Replacements in a minibinder against a GyrI-like protein

The target is a GyrI-like small molecule binding domain-containing protein from Bacteroidota.

Target sequence: MEIKTHHFAQDLTVYCKKAESFPMGVKAAFQYMHSLVEFDPDRMQLGLSKILPDGGMDYWAGSQELREGEFQRHNLETLTVPAGDYQYVSVKGYMENIPSIGEAFTYLLKHVHHKEHPLGIEWYVSMEEVWCMLRLA

Starting binder sequence: MSEKYREKMEKFFRKAEGIMLPAPRDEEDIEELAELIKKEFKKAAEELGISEEEVFEEFKRKLAERYNVNRPFFKRILKLLDELLKQ

Predicted complex (target, then binder):
């Protein structure tokens, strides 16, 4: 897998729905987020994950605002993707290879110099490509 | 064809795109994605005043304009939608 670098110039505020469980609750979390605003290909769609001490996972379906305040009335929690340098693997054809995202994060956790307890980021850049990302320490 | 009709069809297609965007986590997810899109066919058919079969034909046309529909994922989704329409 080829590791690439991406720089976020500013903190990204991500409006989120926490999945009730992983992986079973992930689809419902994205469906909820998609029900709140019309789909826009310019809107960043994110999966955010944290590995728990017991080996489990917390997962959030996240969206960026395109217009200030559009999520405000829904009282959503937010997570911050901090500004800085990230390393990522581009996974193409992820819909045809169900384990590919998990394999990408296994590879990143092994090879990226990341913080302890990193935030895993899935950036769905298109129907054909997802960027699996970790922040550099 | 009215501008309202085209706007409603585009809105429908964008919603179906959003449903398909998240990675499936297992095979059951792919089946559930098809069922979610099928519910949107029913809503779109009612709003547009056409049959669900006509919505499906437009969905196929719009997918082919934007994506390689020979990818296994798209072939599987289209097959599942066709089966759901025939129930």
């Amino acid at each position: 897998m080829e590791i690439k670098t991406h720089h976020f110039a500013q903190d990204l505020t991500v409006y989120c729905k926490k999945a009730e469980s992983f992986p079973m609750g992930v689809k419902a979390a994205f469906q909820y987020m998609h029900s709140l605003v019309e789909f826009d290909p310019d809107r960043m769609q994110l999966g955010l994950s944290k590995i728990l001490p017991d080996g489990g996972m917390d997962y959030w379906a996240g969206s960026q605002e395109l217009r200030e305040g559009e999520f405000q009335r829904h009282n959503l929690e937010t997570l911050t993707v901090p500004a800085g340098d990230y390393q990522y693997v581009s996974v193409k054809g992820y819909m045809e290879n169900i384990p590919s995202i998990g394999e990408a994060f296994t590879y990143l956790l092994k090879h990226v110099h990341h913080k302890e307890h990193p935030l895993g980021i899935e950036w769905y850049v298109s129907m054909e490509e997802v960027w699996c990302m970790l922040r550099l320490a | 064809m009215s501008e309202k009709y085209r706007e409603k069809m585009e809105k429908f297609f964008r919603k179906a795109e959003g449903i398909m965007l998240p990675a499936p986590r297992d095979e059951e997810d792919i089946e559930e994605l098809a069922e979610l899109i099928k519910k949107e066919f029913k809503k779109a058919a009612e709003e547009l005043g056409i049959s669900e079969e006509e919505v499906f034909e437009e969905f196929k046309r719009k997918l082919a304009e934007r994506y390689n529909v020979n990818r296994p994922f798209f072939k599987r989704i289209l097959k599942l939608l066709d089966e759901l329409l025939k129930q």

None of these binders has been made or tested; every structure and binding effect is a prediction.

1. The first mutant carries Leu21Asn and Pro72Ala. The binder's Leu21, in helix 1, rests against the target's Gln45, Tyr124 and Met127 and makes a backbone hydrogen bond to Tyr94; Pro72, in helix 4, lies on the target's Glu96. Computed binding is weaker. Asn21 forms backbone hydrogen bonds with the target's His34 and Gln45 and touches Phe39 and Met127, but leaves both tyrosines, while Ala72 hardly reaches Glu96. Lost nonpolar packing at either position could be responsible. The starting binder remains the working design.

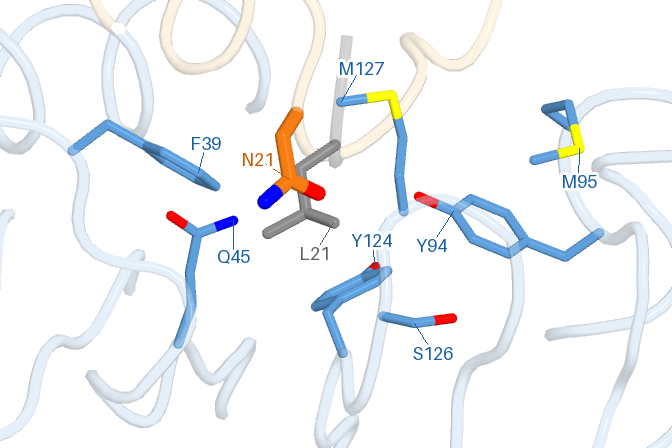
Leu21Asn near the target's Gln45, Tyr94, Tyr124 and Met127, with the old side chain gray, the new one orange and target residues blue. Dashes in these pictures mark polar contacts in a single prediction; the text goes by what most predictions agree on, which may be fewer bonds.

2. Next come Glu17Lys and Ala23Leu. Glu17, in helix 1, touches the target's Phe39 and Met127; Ala23, in the following loop, sits against the target's Tyr94 and Tyr124. Modelled with the target, this mutant appears a much weaker binder. It has no reliable placement, so new contacts cannot be read. Leucine may be too large beside the tyrosines, though the charge reversal could also matter.

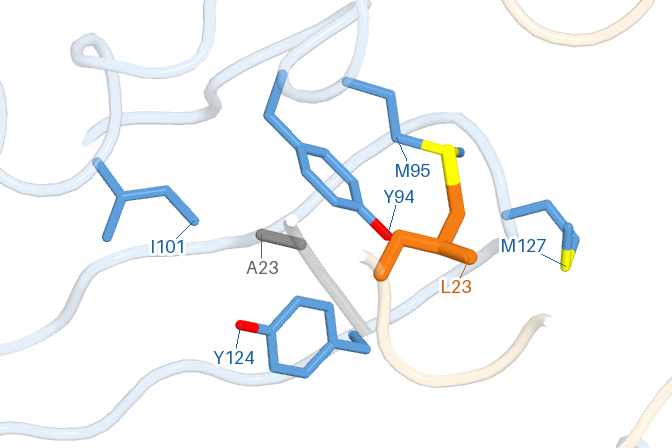
Ala23Leu beside the target's Tyr94 and Tyr124.

3. Arg14Ile changes a helix 1 residue lying on the target's Phe39, and Asp26Gly a loop residue that only grazes the target's Ile98. Against the working design, the pair loses heavily on predicted affinity. Its position on the target is uncertain. Isoleucine lacks arginine's reach and glycine may loosen the loop, but these modest contacts do not explain so large a loss.

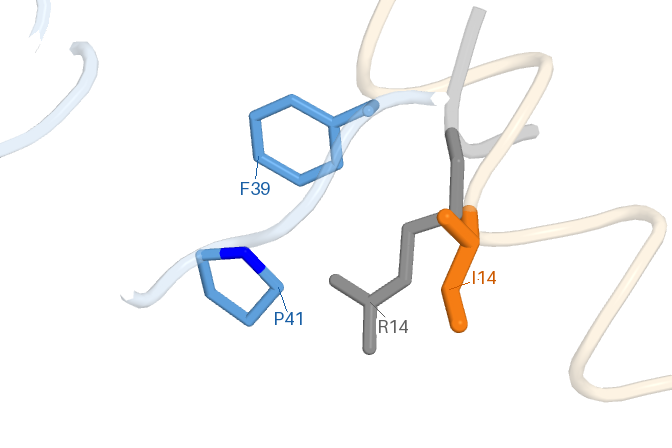
Arg14Ile near the target's Phe39 and Pro41.

4. This mutant combines Phe12Leu and Tyr67Glu. Phe12, in helix 1, has no consistent contact with the target; Tyr67, in a loop, leans on the target's Met127. Predicted binding moves upward. Leu12 stays out of the interface and Glu67 still meets Met127. Elsewhere, the binder's Arg71 gains a hydrogen bond to the Met127 backbone, and its Asp29 settles against the target's Lys27. Any benefit may be indirect, and neither replacement can take the credit alone. Both enter the working design.

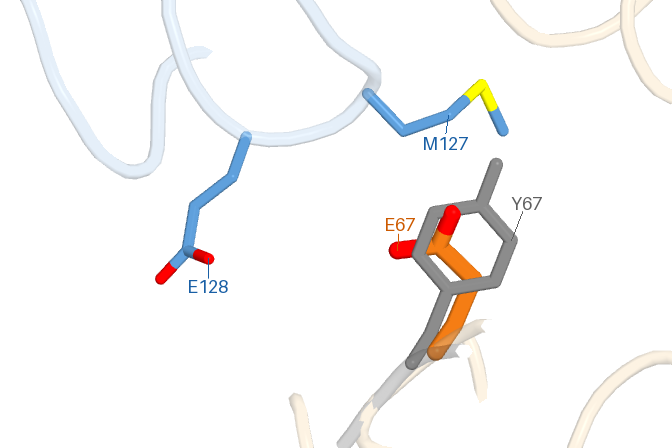
Tyr67Glu beside the target's Met127 and Glu128.

5. Arg25Met and Arg71Trp replace two loop arginines. In the working design, Arg25 only brushes the target's Pro23, Val26 and Ile98, whereas Arg71 lies along the target's Glu96 and Glu128, forming a salt bridge with Glu96 and the bond to the Met127 backbone. The computation gives far weaker binding, without a dependable complex. Tryptophan cannot supply a positive charge to those glutamates, a plausible cause, although Met25 may contribute.

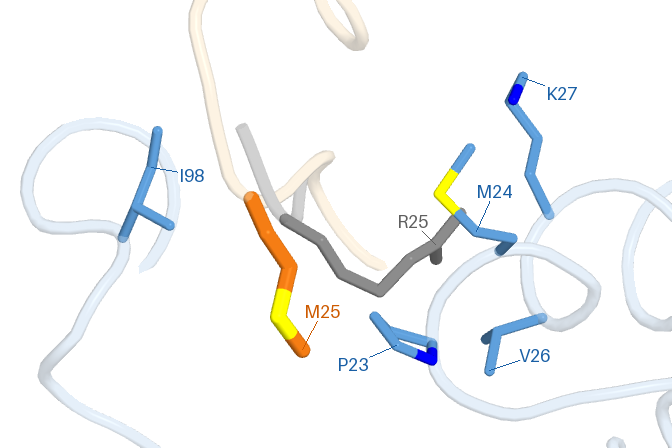
Arg25Met, laid onto the earlier design's pose, near the target's Pro23, Val26 and Ile98.

6. Leu36Glu alters a helix 2 residue touching the target's Gln31, and Glu67Tyr restores the original residue beside the target's Met127. In the modelled complex, this mutant looks a stronger binder. Both positions keep their partners, and the binder's Ala23 gains a backbone hydrogen bond to the target's Tyr124. Glutamate may suit the polar surroundings of Gln31 better than leucine does, and Glu67 is evidently not essential. This becomes the working design, retaining Leu12.

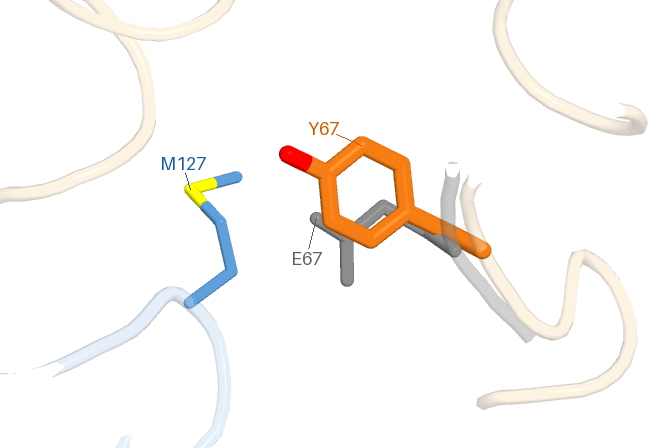
Glu67Tyr beside the target's Met127.

7. Here the replacements are Lys11Arg and Ala23Gly. Lys11, in helix 1, scarcely reaches the target's Glu38; Ala23 nestles against the target's Tyr94 and Tyr124, with its backbone bond to the latter. On predicted affinity, the mutant falls far behind the working design. Arg11 gains a salt bridge with Glu38, but Gly23 leaves both tyrosines and only skims the target's Met95. Neighbouring contacts shift, and the binder's Leu21 loses its bond to Tyr94. Alanine's methyl group probably helps seat this loop.

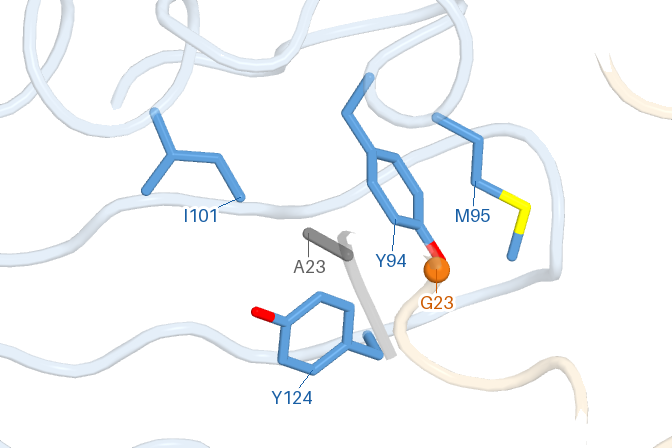
Ala23Gly among the target's Tyr94, Met95 and Tyr124.

8. Pro22Ala changes the loop residue resting on the target's Phe30, and Glu32Gln a helix 2 residue against the target's Lys27. Expected binding drops sharply. Gln32 keeps its contact and hydrogen-bonds to Lys27, but Ala22 makes only glancing contacts. The binder's Ala23 moves from Tyr94 toward Phe30, and its Leu21 loses hold of the target's Tyr94 and Tyr124. Proline's ring likely fixes the loop's shape, though losing a negative charge beside Lys27 may also cost something.

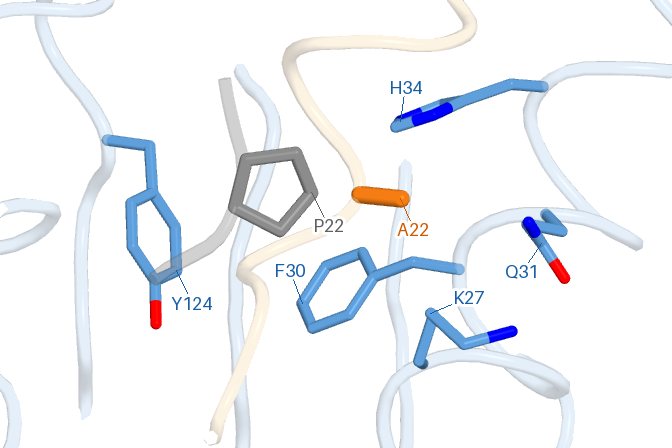
Pro22Ala near the target's Lys27, Phe30, Gln31 and His34.

9. Ile19Lys is paired with Arg25Gln. Ile19, in helix 1, is marginally in contact with the target's His34. Arg25 now lies against the target's Pro23, hydrogen-bonds to Tyr59 and forms a salt bridge with Glu122. Computed binding is much weaker, and no convincing complex emerges. Glutamine, like the earlier methionine, is shorter and uncharged, so arginine's reach and charge may both matter, although neither was tried alone.

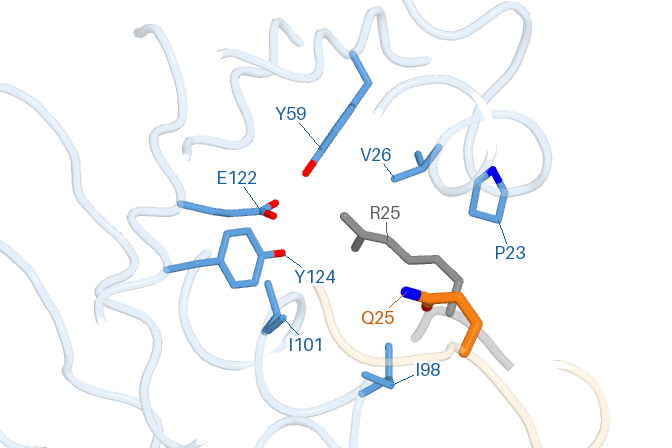
Arg25Gln near the target's Pro23, Tyr59 and Glu122.

10. The next mutant has Leu21Lys and Leu33Phe. Leu21 fits against the target's Gln45, Tyr124 and Met127, with its backbone bonded to Tyr94; Leu33, in helix 2, touches the target's Lys27. In the model it seems a far poorer binder, with no settled orientation. Together with Asn21, this suggests that the largely nonpolar site disfavors polar or charged side chains. The bulk of Phe33 could add to the loss.

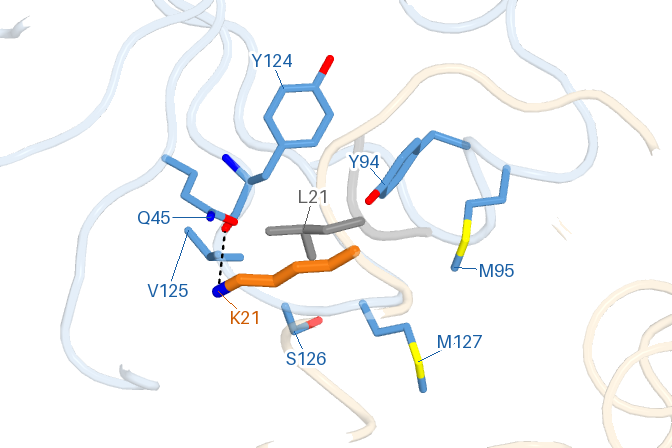
Leu21Lys among the target's Gln45, Tyr94, Tyr124 and Met127.

11. Ile19Lys returns, now with Ala23Phe. Ile19 just brushes the target's His34, while Ala23 is tucked against the target's Tyr94 and Tyr124. The working design beats this mutant by a wide margin in predicted affinity, and the mutant cannot be placed reliably. A phenyl ring may not fit where a methyl group does, but Lys19 has now appeared in two large losses and cannot be cleared.

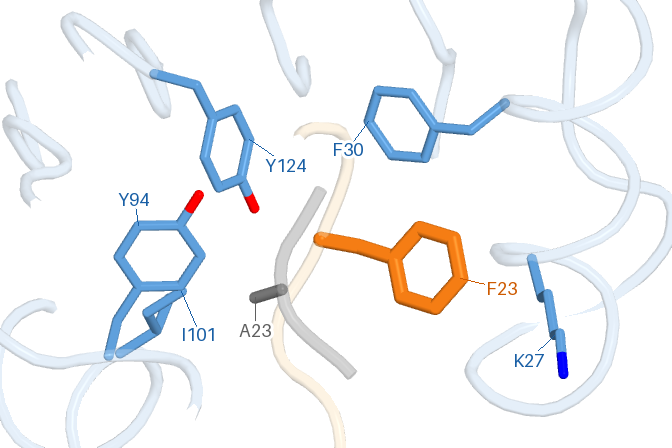
Ala23Phe near the target's Phe30, Tyr94 and Tyr124.

12. Pro22Met and Ala23Gly change adjacent loop residues, the first lying on the target's Phe30 and the second on its Tyr94 and Tyr124. Predicted binding goes steeply downward. Met22 spreads across the target's Phe30, Gln31 and His34, and the binder's Asp29 gains a salt bridge with the target's Lys27, yet Gly23 retains only faint contact with Tyr94 and Met95. The added contacts apparently cannot make up for a more flexible loop that has slipped off the tyrosines.

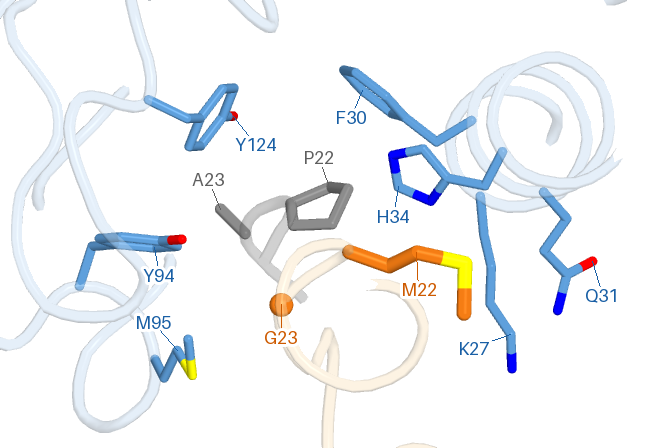
Pro22Met and Ala23Gly near the target's Phe30, His34, Tyr94 and Tyr124.

13. Ile19Leu accompanies Arg71Gln. Ile19 lies at the fringe of the target's His34; Arg71 contacts the target's Glu96, Glu128 and Met127 backbone. The calculation gives much weaker binding and leaves the binder's position unresolved. Leucine is a conservative replacement, so suspicion falls mainly on Gln71, which, like tryptophan, can donate hydrogen bonds but cannot form the salt bridge with Glu96.

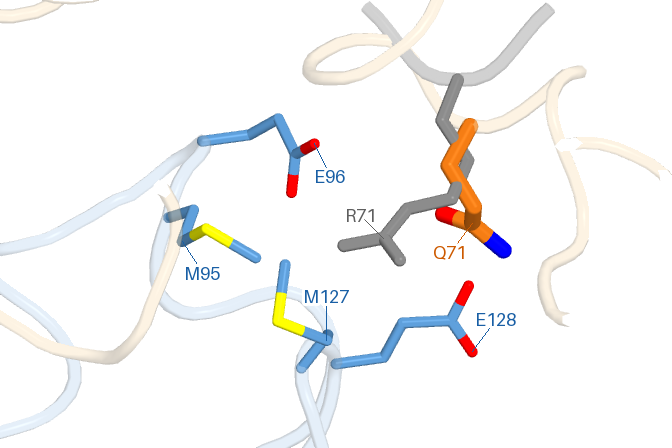
Arg71Gln beside the target's Glu96, Met127 and Glu128.

14. Ala23Lys and Glu36Lys introduce two positive charges. Ala23 sits at the target's Tyr94 and Tyr124, and Glu36 against its Gln31. Modelled with the target, the mutant appears to bind far less well, and no trustworthy arrangement is found. Lysine is probably too long and polar for position 23, while Lys36 could be repelled by the target's nearby Lys27.

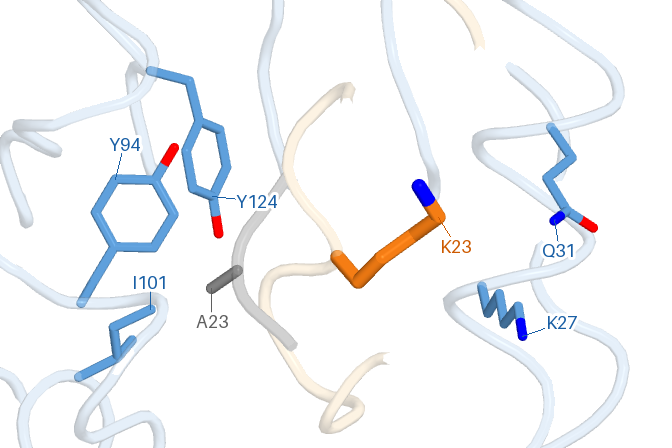
Ala23Lys near the target's Lys27, Tyr94 and Tyr124.

15. Asp26Asn neutralizes the loop residue grazing the target's Ile98, and Leu33Met changes the helix 2 residue against its Lys27. Compared with the working design, this mutant wins on predicted affinity. Asn26 lightly touches the target's Met24 and Ile98, Met33 stays on Lys27, and the binder's Pro22 regains contact with the target's His34. A neutral amide may sit more easily by nonpolar residues, and flexible methionine may adapt to lysine's aliphatic chain, but their effects cannot be separated. Both are carried forward.

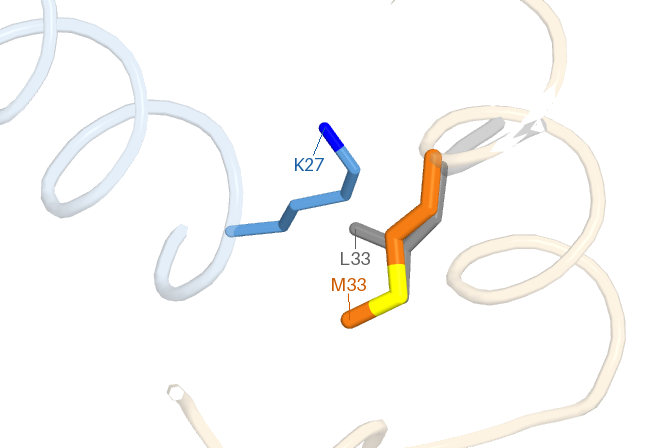
Leu33Met beside the target's Lys27.

16. Ala23Phe is now combined with Glu32Gln. Ala23 still meets the target's Tyr94 and Tyr124, and Glu32 its Lys27. Predicted binding falls a long way, with no credible docking of the binder. Both replacements have appeared in earlier losses, but Gln32 permitted a defined complex before, whereas no enlargement of position 23 has. Crowding by phenylalanine is the likelier cause.

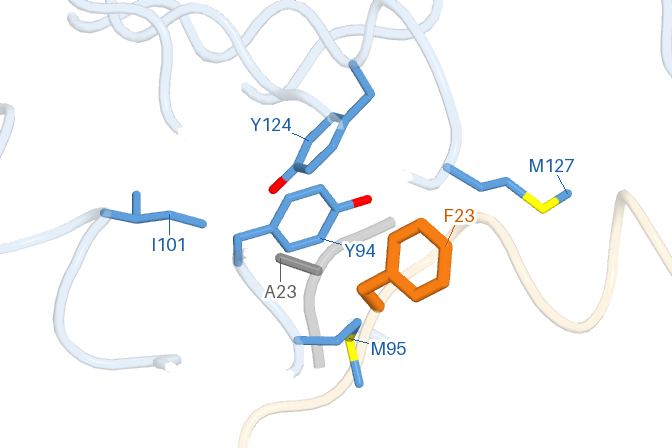
Ala23Phe among the target's Tyr94, Met95 and Tyr124.

The best design overall is mutant 15, which differs from the start by Phe12Leu, Asp26Asn, Leu33Met and Leu36Glu. It is predicted to bind far better than the start, with a confidently modelled interface in which Glu36 also forms a salt bridge with the target's Lys27.

Final binder sequence: MSEKYREKMEKLFRKAEGIMLPAPRNEEDIEEMAEEIKKEFKKAAEELGISEEEVFEEFKRKLAERYNVNRPFFKRILKLLDELLKQ

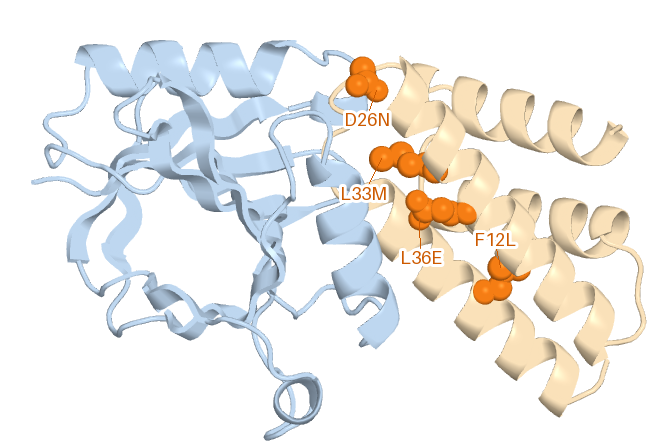
The whole final complex, with the target pale blue, the binder pale orange and side chains that differ from the start as orange spheres.

The predictions favor keeping binder positions 21 to 25 intact: nonpolar leucine at 21 against the target's Tyr124 and Met127, rigid proline at 22 on Phe30 and His34, alanine at 23 between Tyr94 and Tyr124, and arginine at 25 reaching Tyr59 and Glu122. They also favor arginine at 71 beside the target's Glu96 and Glu128. The room for improvement seems to lie around this core, with neutral asparagine at 26, and methionine at 33 and glutamate at 36 facing the target's Lys27.

Since every mutant carries two replacements, these preferences remain inferences. The models argue against polar side chains at 21, losing the proline at 22, either shrinking or enlarging 23, and removing the charge at 25 or 71. A new peripheral salt bridge does not appear to compensate for unseating the central loop.